# Shaping a minibinder for a DUF4377 protein

How can a small helical protein hold on to a surface that is partly greasy, partly charged and rich in loops? This site on a DUF4377 domain-containing protein from Nannocystis exedens poses that problem: a binder must cover exposed nonpolar side chains without stranding the polar groups beside them.

Target: MRPRSKPRATSLLVLCLTVLAPACGPKEAQEVVVASRRSPCVGAFPMLCLRYSEDGGEFETTYNYFEGFTHRWGVETRLRYHVEPVADPGADQSDERWIADEIVSEEHDPVGTRYTLGFSNDSPDSGWFVPSGDRLLMLDTEVDCAPELCADVLQRIADGTPFSATFELTADEDVPLRLLSLADK

Starting binder, 67 residues: MKKREKKLFKKFIKKFSKKTGNIDDFTKQEKQILYQIYYSTGEKYKSFEEFLEEIFKEFGLKKKKKK

Backbone model:
Amino acid sequence: MRPRSKPRATSLLVLCLTVLAPACGPKEAQEVVVASRRSPCVGAFPMLCLRYSEDGGEFETTYNYFEGFTHRWGVETRLRYHVEPVADPGADQSDERWIADEIVSEEHDPVGTRYTLGFSNDSPDSGWFVPSGDRLLMLDTEVDCAPELCADVLQRIADGTPFSATFELTADEDVPLRLLSLADK
Amino acid sequence: MKKREKKLFKKFIKKFSKKTGNIDDFTKQEKQILYQIYYSTGEKYKSFEEFLEEIFKEFGLKKKKKK
């Protein structure tokens, strides 16, 4: 599975020259299903990438987020959005902004649903996981873990070795994941 | 910034209380965490530096200047 590449803004500039002035700028609204889980990915930095599906198709990973939409582990969201071009993008900035317009529906995974995430983790001391009291912080996500599992993760981070981790969804939005097991990759 | 993002960032404010908002004051791990938060806003800020300045203002953290 590969993250979706950034689209180009050239066609949007041509559309604006077609004398549809009231519609110049934002494109027609589009609809996607944003998956209940994210996937580790590496852009300029380690990231948790969204996964989404168009027209009932398979979920694809994307580096883009939706402005105005906050992902929650365990929540599958049908989202209406539109695309705005970025006229003068920076070197690391996308040439498009994806703007959330409406949450059409949400479907919640049952508590206890499992997610297995693969971490490439090919350099020591990455920011994938850091200590957070008696828990771990996986980038923006608090993770509960038994002490020996927390320590095992932190050792793998210190060593820079790839691994996969299986989590279960909790009922606590502030600590949405609990680490269940680790495996070598 | 959304409620959940603010709640998460408040946790990091204690860890960042000695920082100046200068990107060079952050460790590799701190940058990677903050970049995830920045990216999750849908890149509504013009740059990562602009995001950092807004966060420092919003949580009452001032850049320390040599003047």

The binder's second helix lies across target Phe45, Met47, Tyr65 and Leu139, with its first helix and a loop touching the flanks. All structures and effects here come from computational prediction, not measurement. Every substitution is in the binder, and each variant is built on and compared with the running best.

## Leu8→Ile, Gln32→Ala, Tyr39→Leu, Lys44→Arg

Would this variant bind more weakly than the starting design, or more strongly?

Result: More strongly, most likely; it becomes the running best. In helix 2, Ala32 gives up glutamine's hydrogen bond to target Gly127 but still nestles against it and Pro46, while Leu39 keeps target Met47 and Tyr65 and loses Tyr63. Ile8 in helix 1 gains target Leu137, and loop residue Arg44 approaches target Arg97. Smaller side chains may let helix 2 settle better, but the pose shifts and no substitution can be credited alone.

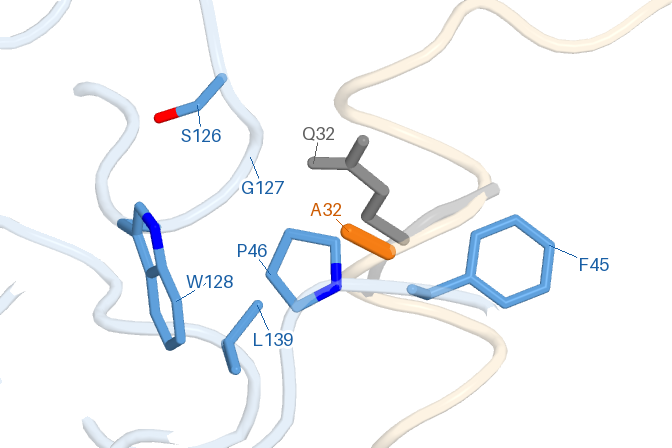
Gln32→Ala near target Phe45, Pro46 and Gly127, with the old side chain gray, the new one orange and target residues blue. The close-ups each come from a single predicted structure, whose polar contacts are dashed; only those that persist from model to model count as bonds in the text.

## Ile8→Leu, Lys28→Glu, Gln29→Ile, Ala32→Lys

What is your call: keep, cut or indifferent?

Result: Cut; predicted binding worsens sharply. In helix 2, Glu28 and Ile29 lose backbone hydrogen bonds to target Pro124 and Ser126, although Lys32 picks up the latter. Leu8 loses target Leu137 as the pose moves. Glutamate may be unwelcome near target Asp125.

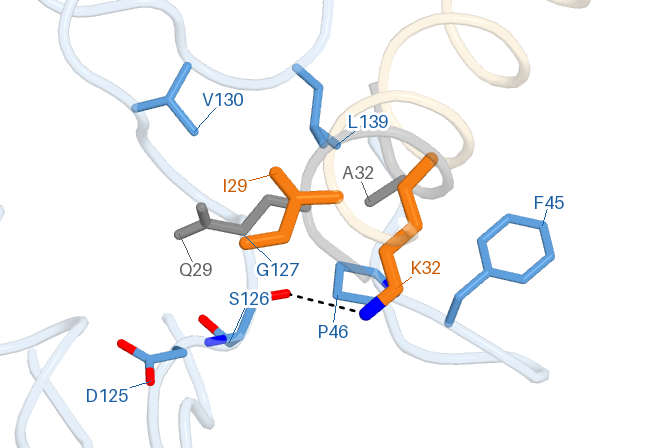
Gln29→Ile and Ala32→Lys near target Phe45, Ser126 and Gly127.

## Ile8→Ala, Ala32→Leu, Ile33→Leu

Would ordering this variant give you a better binder?

Result: No, a far worse one is predicted, with no reliable placement on the target. In the running best, Ile8 and helix 2's Ile33 both touch target Leu137. Disturbing them while enlarging position 32 plausibly spoils the fit.

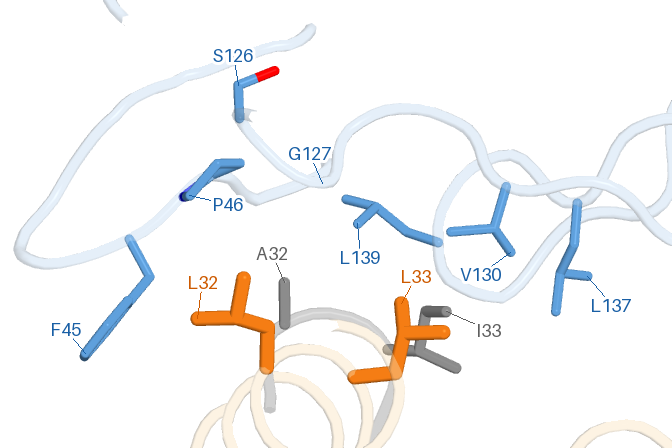
Ala32→Leu and Ile33→Leu near target Pro46, Gly127 and Leu137.

## Gln29→Ala, Ala32→Met

Does this pair give the target a stronger partner?

Result: No, a weaker one, by prediction. Ala29 loses the hydrogen bond to target Ser126. Met32 touches more of the target than alanine does, including Phe45 and Leu139, yet binder Lys28, Lys31 and Tyr35 each lose a contact. Extra bulk may push its neighbors away.

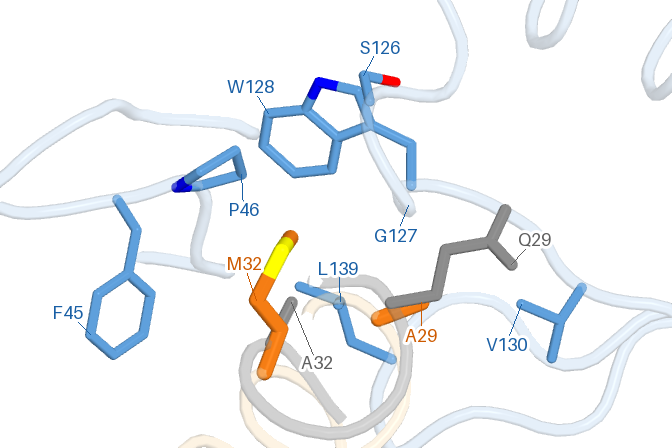
Ala32→Met and Gln29→Ala near target Phe45, Ser126 and Leu139.

## Ile23→Ala, Arg44→Asn

Should this variant bind more weakly or more strongly?

Result: Probably neither; it is roughly equal, and the running best stays. Loop position 23 has no steady target contact either way. Asn44 still touches target Glu67 and avoids the like charge of target Arg97, so a positive charge seems dispensable here.

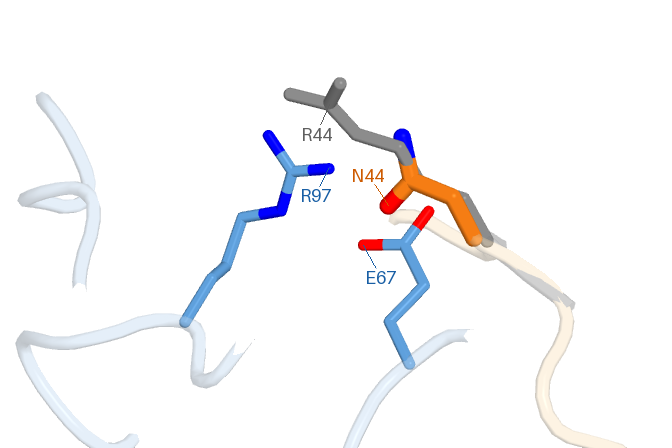
Arg44→Asn beside target Glu67 and Arg97.

## Tyr35→Leu, Gly42→Ile

Would you keep these substitutions, cut them or shrug?

Result: Cut; predicted binding is much worse, and the pose is uncertain. Helix 2's Tyr35 otherwise rests on target Phe45 and Met47, and loop residue Gly42 hydrogen-bonds backbone to backbone with target Gly68. Leucine lacks the flat ring and isoleucine restricts the backbone; either could be responsible.

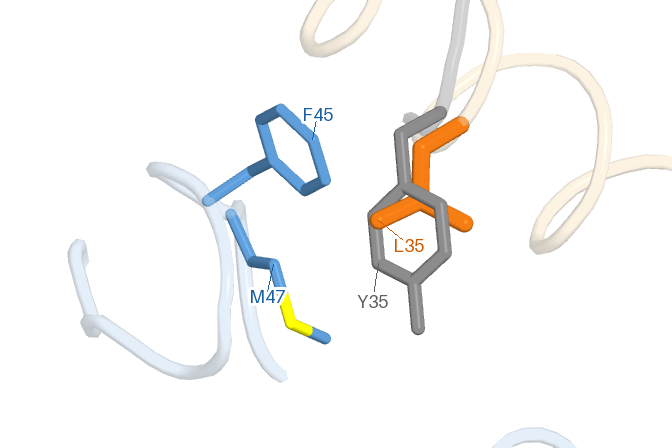
Tyr35→Leu beside target Phe45 and Met47.

## Lys11→Val, Ile33→Thr, Gln36→Glu, Leu39→Met

Would this order deliver a better binder?

Result: No, the prediction is far worse, with no dependable pose. Valine cannot make the salt bridge from helix 1's Lys11 to target Glu142, and threonine makes position 33 more polar. Helix 2's Gln36 hydrogen-bonds to target Tyr65 and the Leu48 backbone; glutamate removes its donor group and puts negative charge beside target Asp140. These liabilities obscure any effect of Met39.

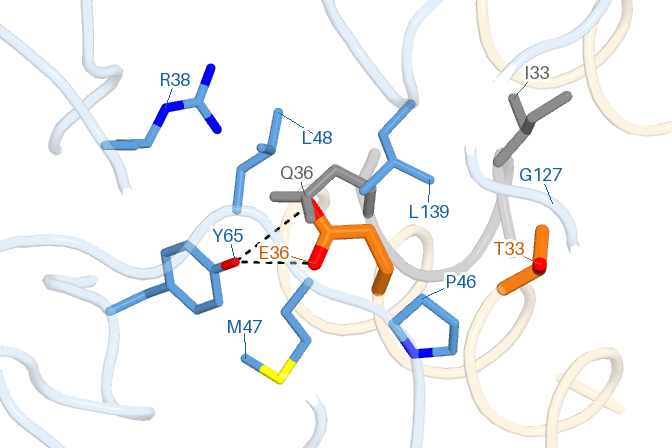
Gln36→Glu and Ile33→Thr near target Leu48, Tyr65 and Leu139.

## Tyr35→Met, Arg44→Glu

Does the target get a stronger partner here?

Result: No, a much weaker one is expected. Met35 keeps target Phe45 but loses Met47. Glu44 leaves the interface, and binder Glu43 ends up near target Glu67. Lost ring packing and repulsion between acids are both plausible causes.

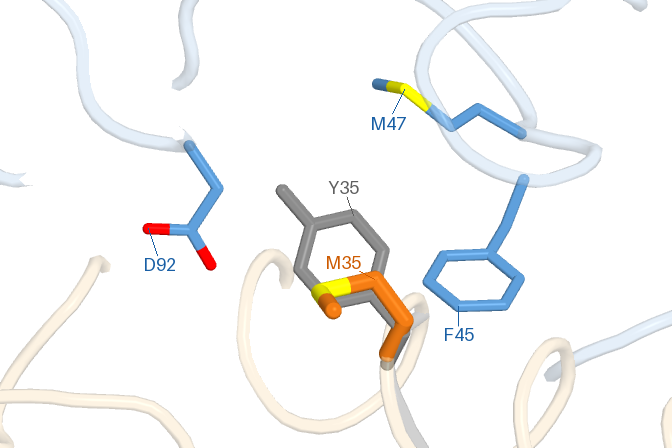
Tyr35→Met near target Phe45 and Met47.

## Arg4→Gly, Gly42→Lys

Do you expect weaker binding or stronger?

Result: Much weaker, most likely; the binder cannot be placed with confidence. Arg4 only grazes the target in the running best, but glycine could loosen helix 1. A second setback involving Gly42 suggests that its close approach to target Gly68 needs glycine, though neither variant isolates it.

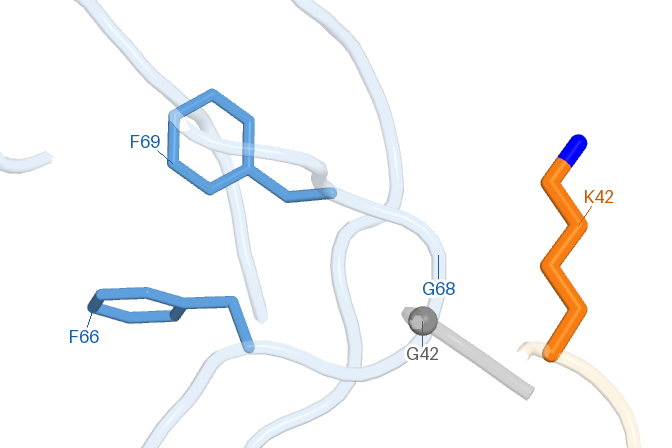
Gly42→Lys near target Phe66, Gly68 and Phe69.

## Leu39→Met, Phe48→Met

Is this pair one to keep, cut or ignore?

Result: Keep; predicted binding improves, making this the running best. Met39 holds target Met47 but releases Tyr65, and Met48 in helix 3 retains target Phe45. The pose shifts: binder Tyr35 gains a hydrogen bond to the target's Ala44 backbone, while Ile8 and Ile33 lose nonpolar contacts. Flexible methionines may permit this reseating. Met39 also appeared in a losing variant, a reminder that a group's outcome does not judge each member.

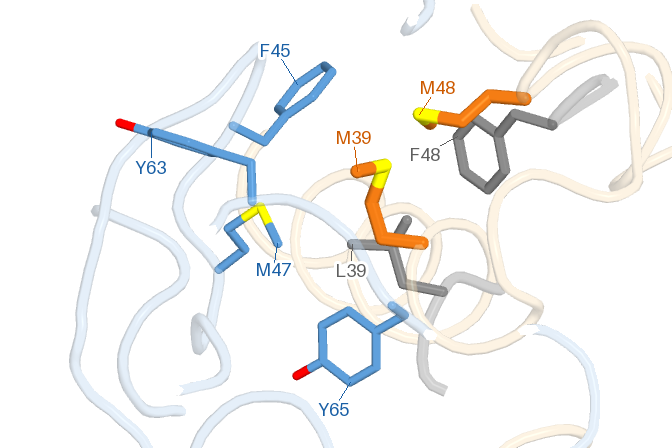
Leu39→Met and Phe48→Met near target Phe45, Met47 and Tyr65.

## Lys7→Gly, Gln29→Pro, Lys46→Ser

Would ordering this trio improve on what you have?

Result: Yes, a better binder is predicted, and it becomes the running best. Position 7 in helix 1 and loop position 46 make little or no target contact before or after. Pro29 gives up the hydrogen bond to target Ser126 but stays against Gly127, and binder Ile33 now meets target Leu137 and Leu139. Proline can suit a helix's first turn, though the contacts alone do not settle the cause.

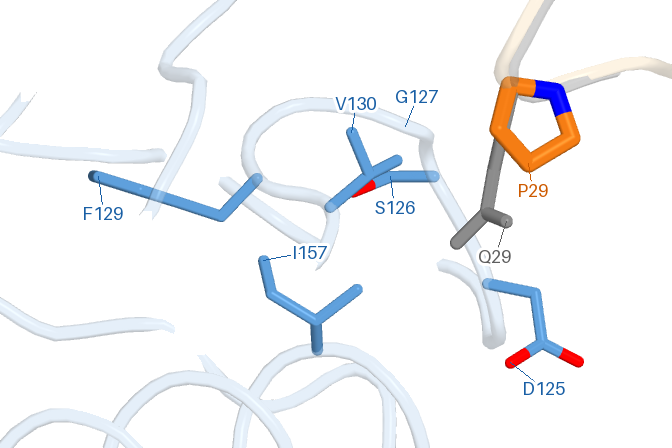
Gln29→Pro near target Asp125, Ser126 and Gly127.

## Met1→Gln, Tyr35→Met, Glu43→His, Met48→Phe

Is this a stronger partner for the target?

Result: No, a far weaker one in the model. Met35 keeps only target Phe45, losing the Ala44 hydrogen bond. In the loop, His43 loses glutamate's hydrogen bonds to target Gln93 and Ser94. Terminal Gln1 leaves target Phe69, and Phe48 leaves target Phe45. Several supports disappear together, so blame is hard to assign.

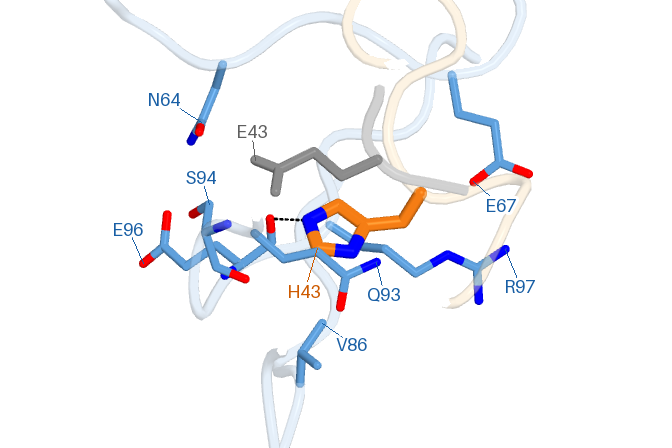
Glu43→His near target Gln93, Ser94 and Arg97.

## Lys31→Gln, Glu43→Met, Arg44→Ala

Would binding weaken or strengthen?

Result: It most likely weakens greatly. Gln31 in helix 2 preserves the contact with target Phe45. As the pose shifts, Met43 trades hydrogen bonds to target Gln93 and Ser94 for packing on Tyr65 and Glu67, and Ala44 loses arginine's salt bridge to Glu67. Since asparagine was tolerated at 44 in an earlier background, position 43 is the likelier suspect.

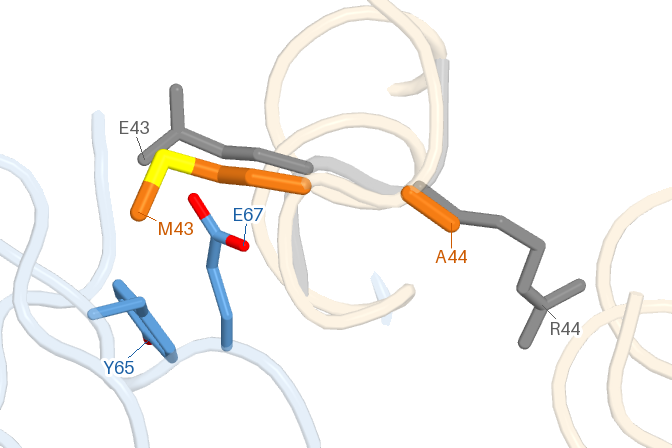
Glu43→Met and Arg44→Ala near target Tyr65 and Glu67, with the old binder laid onto the new pose.

## Lys28→Glu, Tyr35→Phe, Ser40→Gln

What is the verdict: keep, cut or indifferent?

Result: Cut; predicted binding worsens. Phe35 preserves most of the ring's packing but lacks the hydrogen bond to target Ala44, suggesting that tyrosine's hydroxyl contributes. Glu28 withdraws from the target loop around Asp125. Gln40 in helix 2 adds a hydrogen bond to target Arg38 without rescuing the variant.

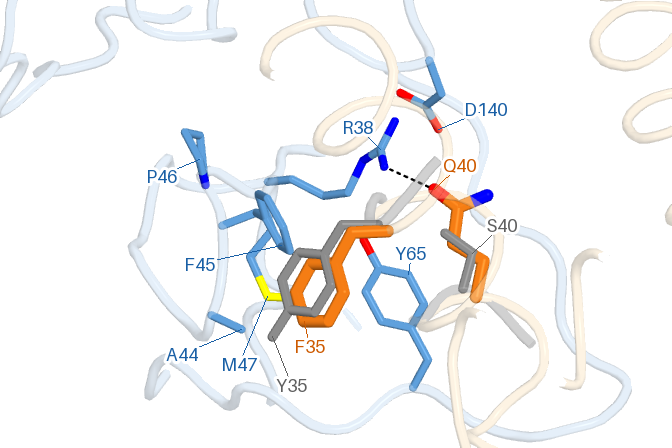
Tyr35→Phe and Ser40→Gln near target Arg38, Ala44, Phe45 and Tyr65.

## Lys28→Glu, Ile33→Val

Would you get a better binder by ordering this one?

Result: No, a much worse one is predicted. Val33 still touches target Leu137 and Leu139, and position 28 only brushes the target either way, so their contacts do not explain the size of the drop. Repulsion from target Asp125 or looser packing may contribute; binder Arg4 also leaves target Thr70 and Arg72.

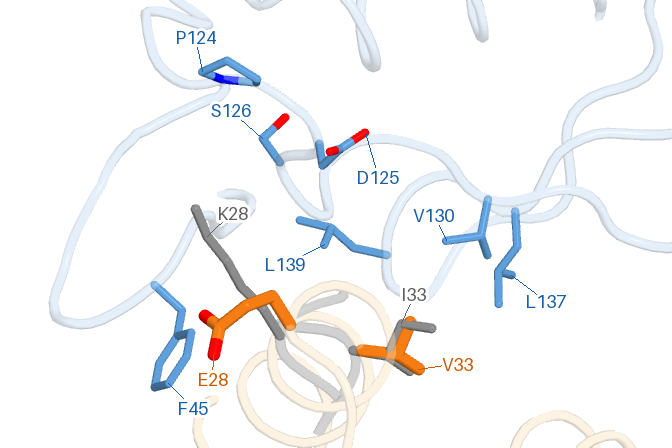
Ile33→Val and Lys28→Glu near target Asp125, Leu137 and Leu139.

## Glu5→Gln, Ile8→Val, Ser40→Ile, Glu43→Arg

Does this variant offer the target a stronger partner?

Result: No, a far weaker one is expected. In helix 1, Gln5 moves closer to target Thr70 while Val8 loses touch. Ile40 stays on target Tyr65, as serine does. Arg43 abandons target Gln93 and Ser94, again pointing to glutamate as a useful anchor.

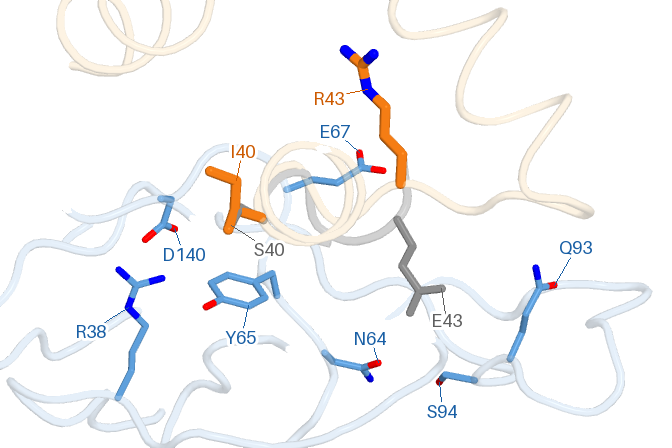
Ser40→Ile and Glu43→Arg near target Tyr65, Gln93 and Ser94.

## Lys15→Ile, Ala32→Gly, Met39→Phe, Ser40→Asn

Is weaker or stronger binding more likely?

Result: Weaker, according to the prediction. Phe39 adds target Phe45 and Tyr65, and Asn40 gains hydrogen bonds to target Thr70 and His71 in a shifted pose. However, Ile15 in helix 1 loses target Leu137, and Gly32 loses alanine's snug packing and may destabilize helix 2. New contacts need not repay those lost.

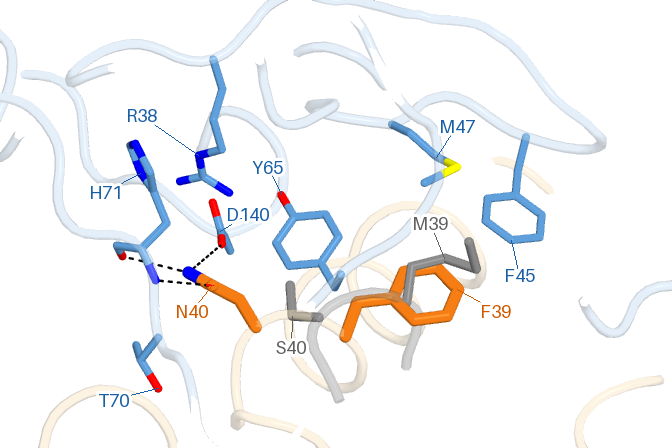
Ser40→Asn and Met39→Phe near target Met47, Tyr65, Thr70 and His71.

## What the target wants from a binder

The overall best carries Lys7→Gly, Leu8→Ile, Gln29→Pro, Gln32→Ala, Tyr39→Met, Lys44→Arg, Lys46→Ser and Phe48→Met. It is predicted to bind far better than the start, with a confidently modelled interface.

Final binder: MKKREKGIFKKFIKKFSKKTGNIDDFTKPEKAILYQIYMSTGERYSSMEEFLEEIFKEFGLKKKKKK

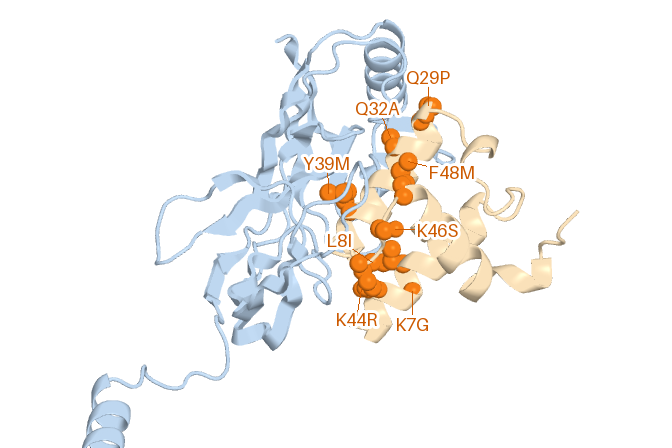
The final complex, with the target pale blue, the binder pale orange and side chains that differ from the start as orange spheres.

The predictions favor an interface carried by helix 2. They prefer compact Pro29 and Ala32 against target Gly127, Ile33 against target Leu137 and Leu139, and Tyr35 with its ring on target Phe45 and Met47 and a hydrogen bond to Ala44. Neutral Gln36 bonds to target Leu48 and Tyr65, beside a small Ser40, while flexible Met39 and Met48 cover target Met47 and Phe45. In the following loop, they favor glycine at 42 and glutamate at 43, next to target Gln93 and Ser94. Helix 1 adds salt bridges from Arg4 and Lys11 to target Glu173 and Asp174.

Because substitutions came in groups, these preferences remain inferences. The predictions discourage acids at binder positions 28, 36 and 44, bulk or glycine at 32, replacing Ile33 or Tyr35, and giving up Gly42 or Glu43 in the loop.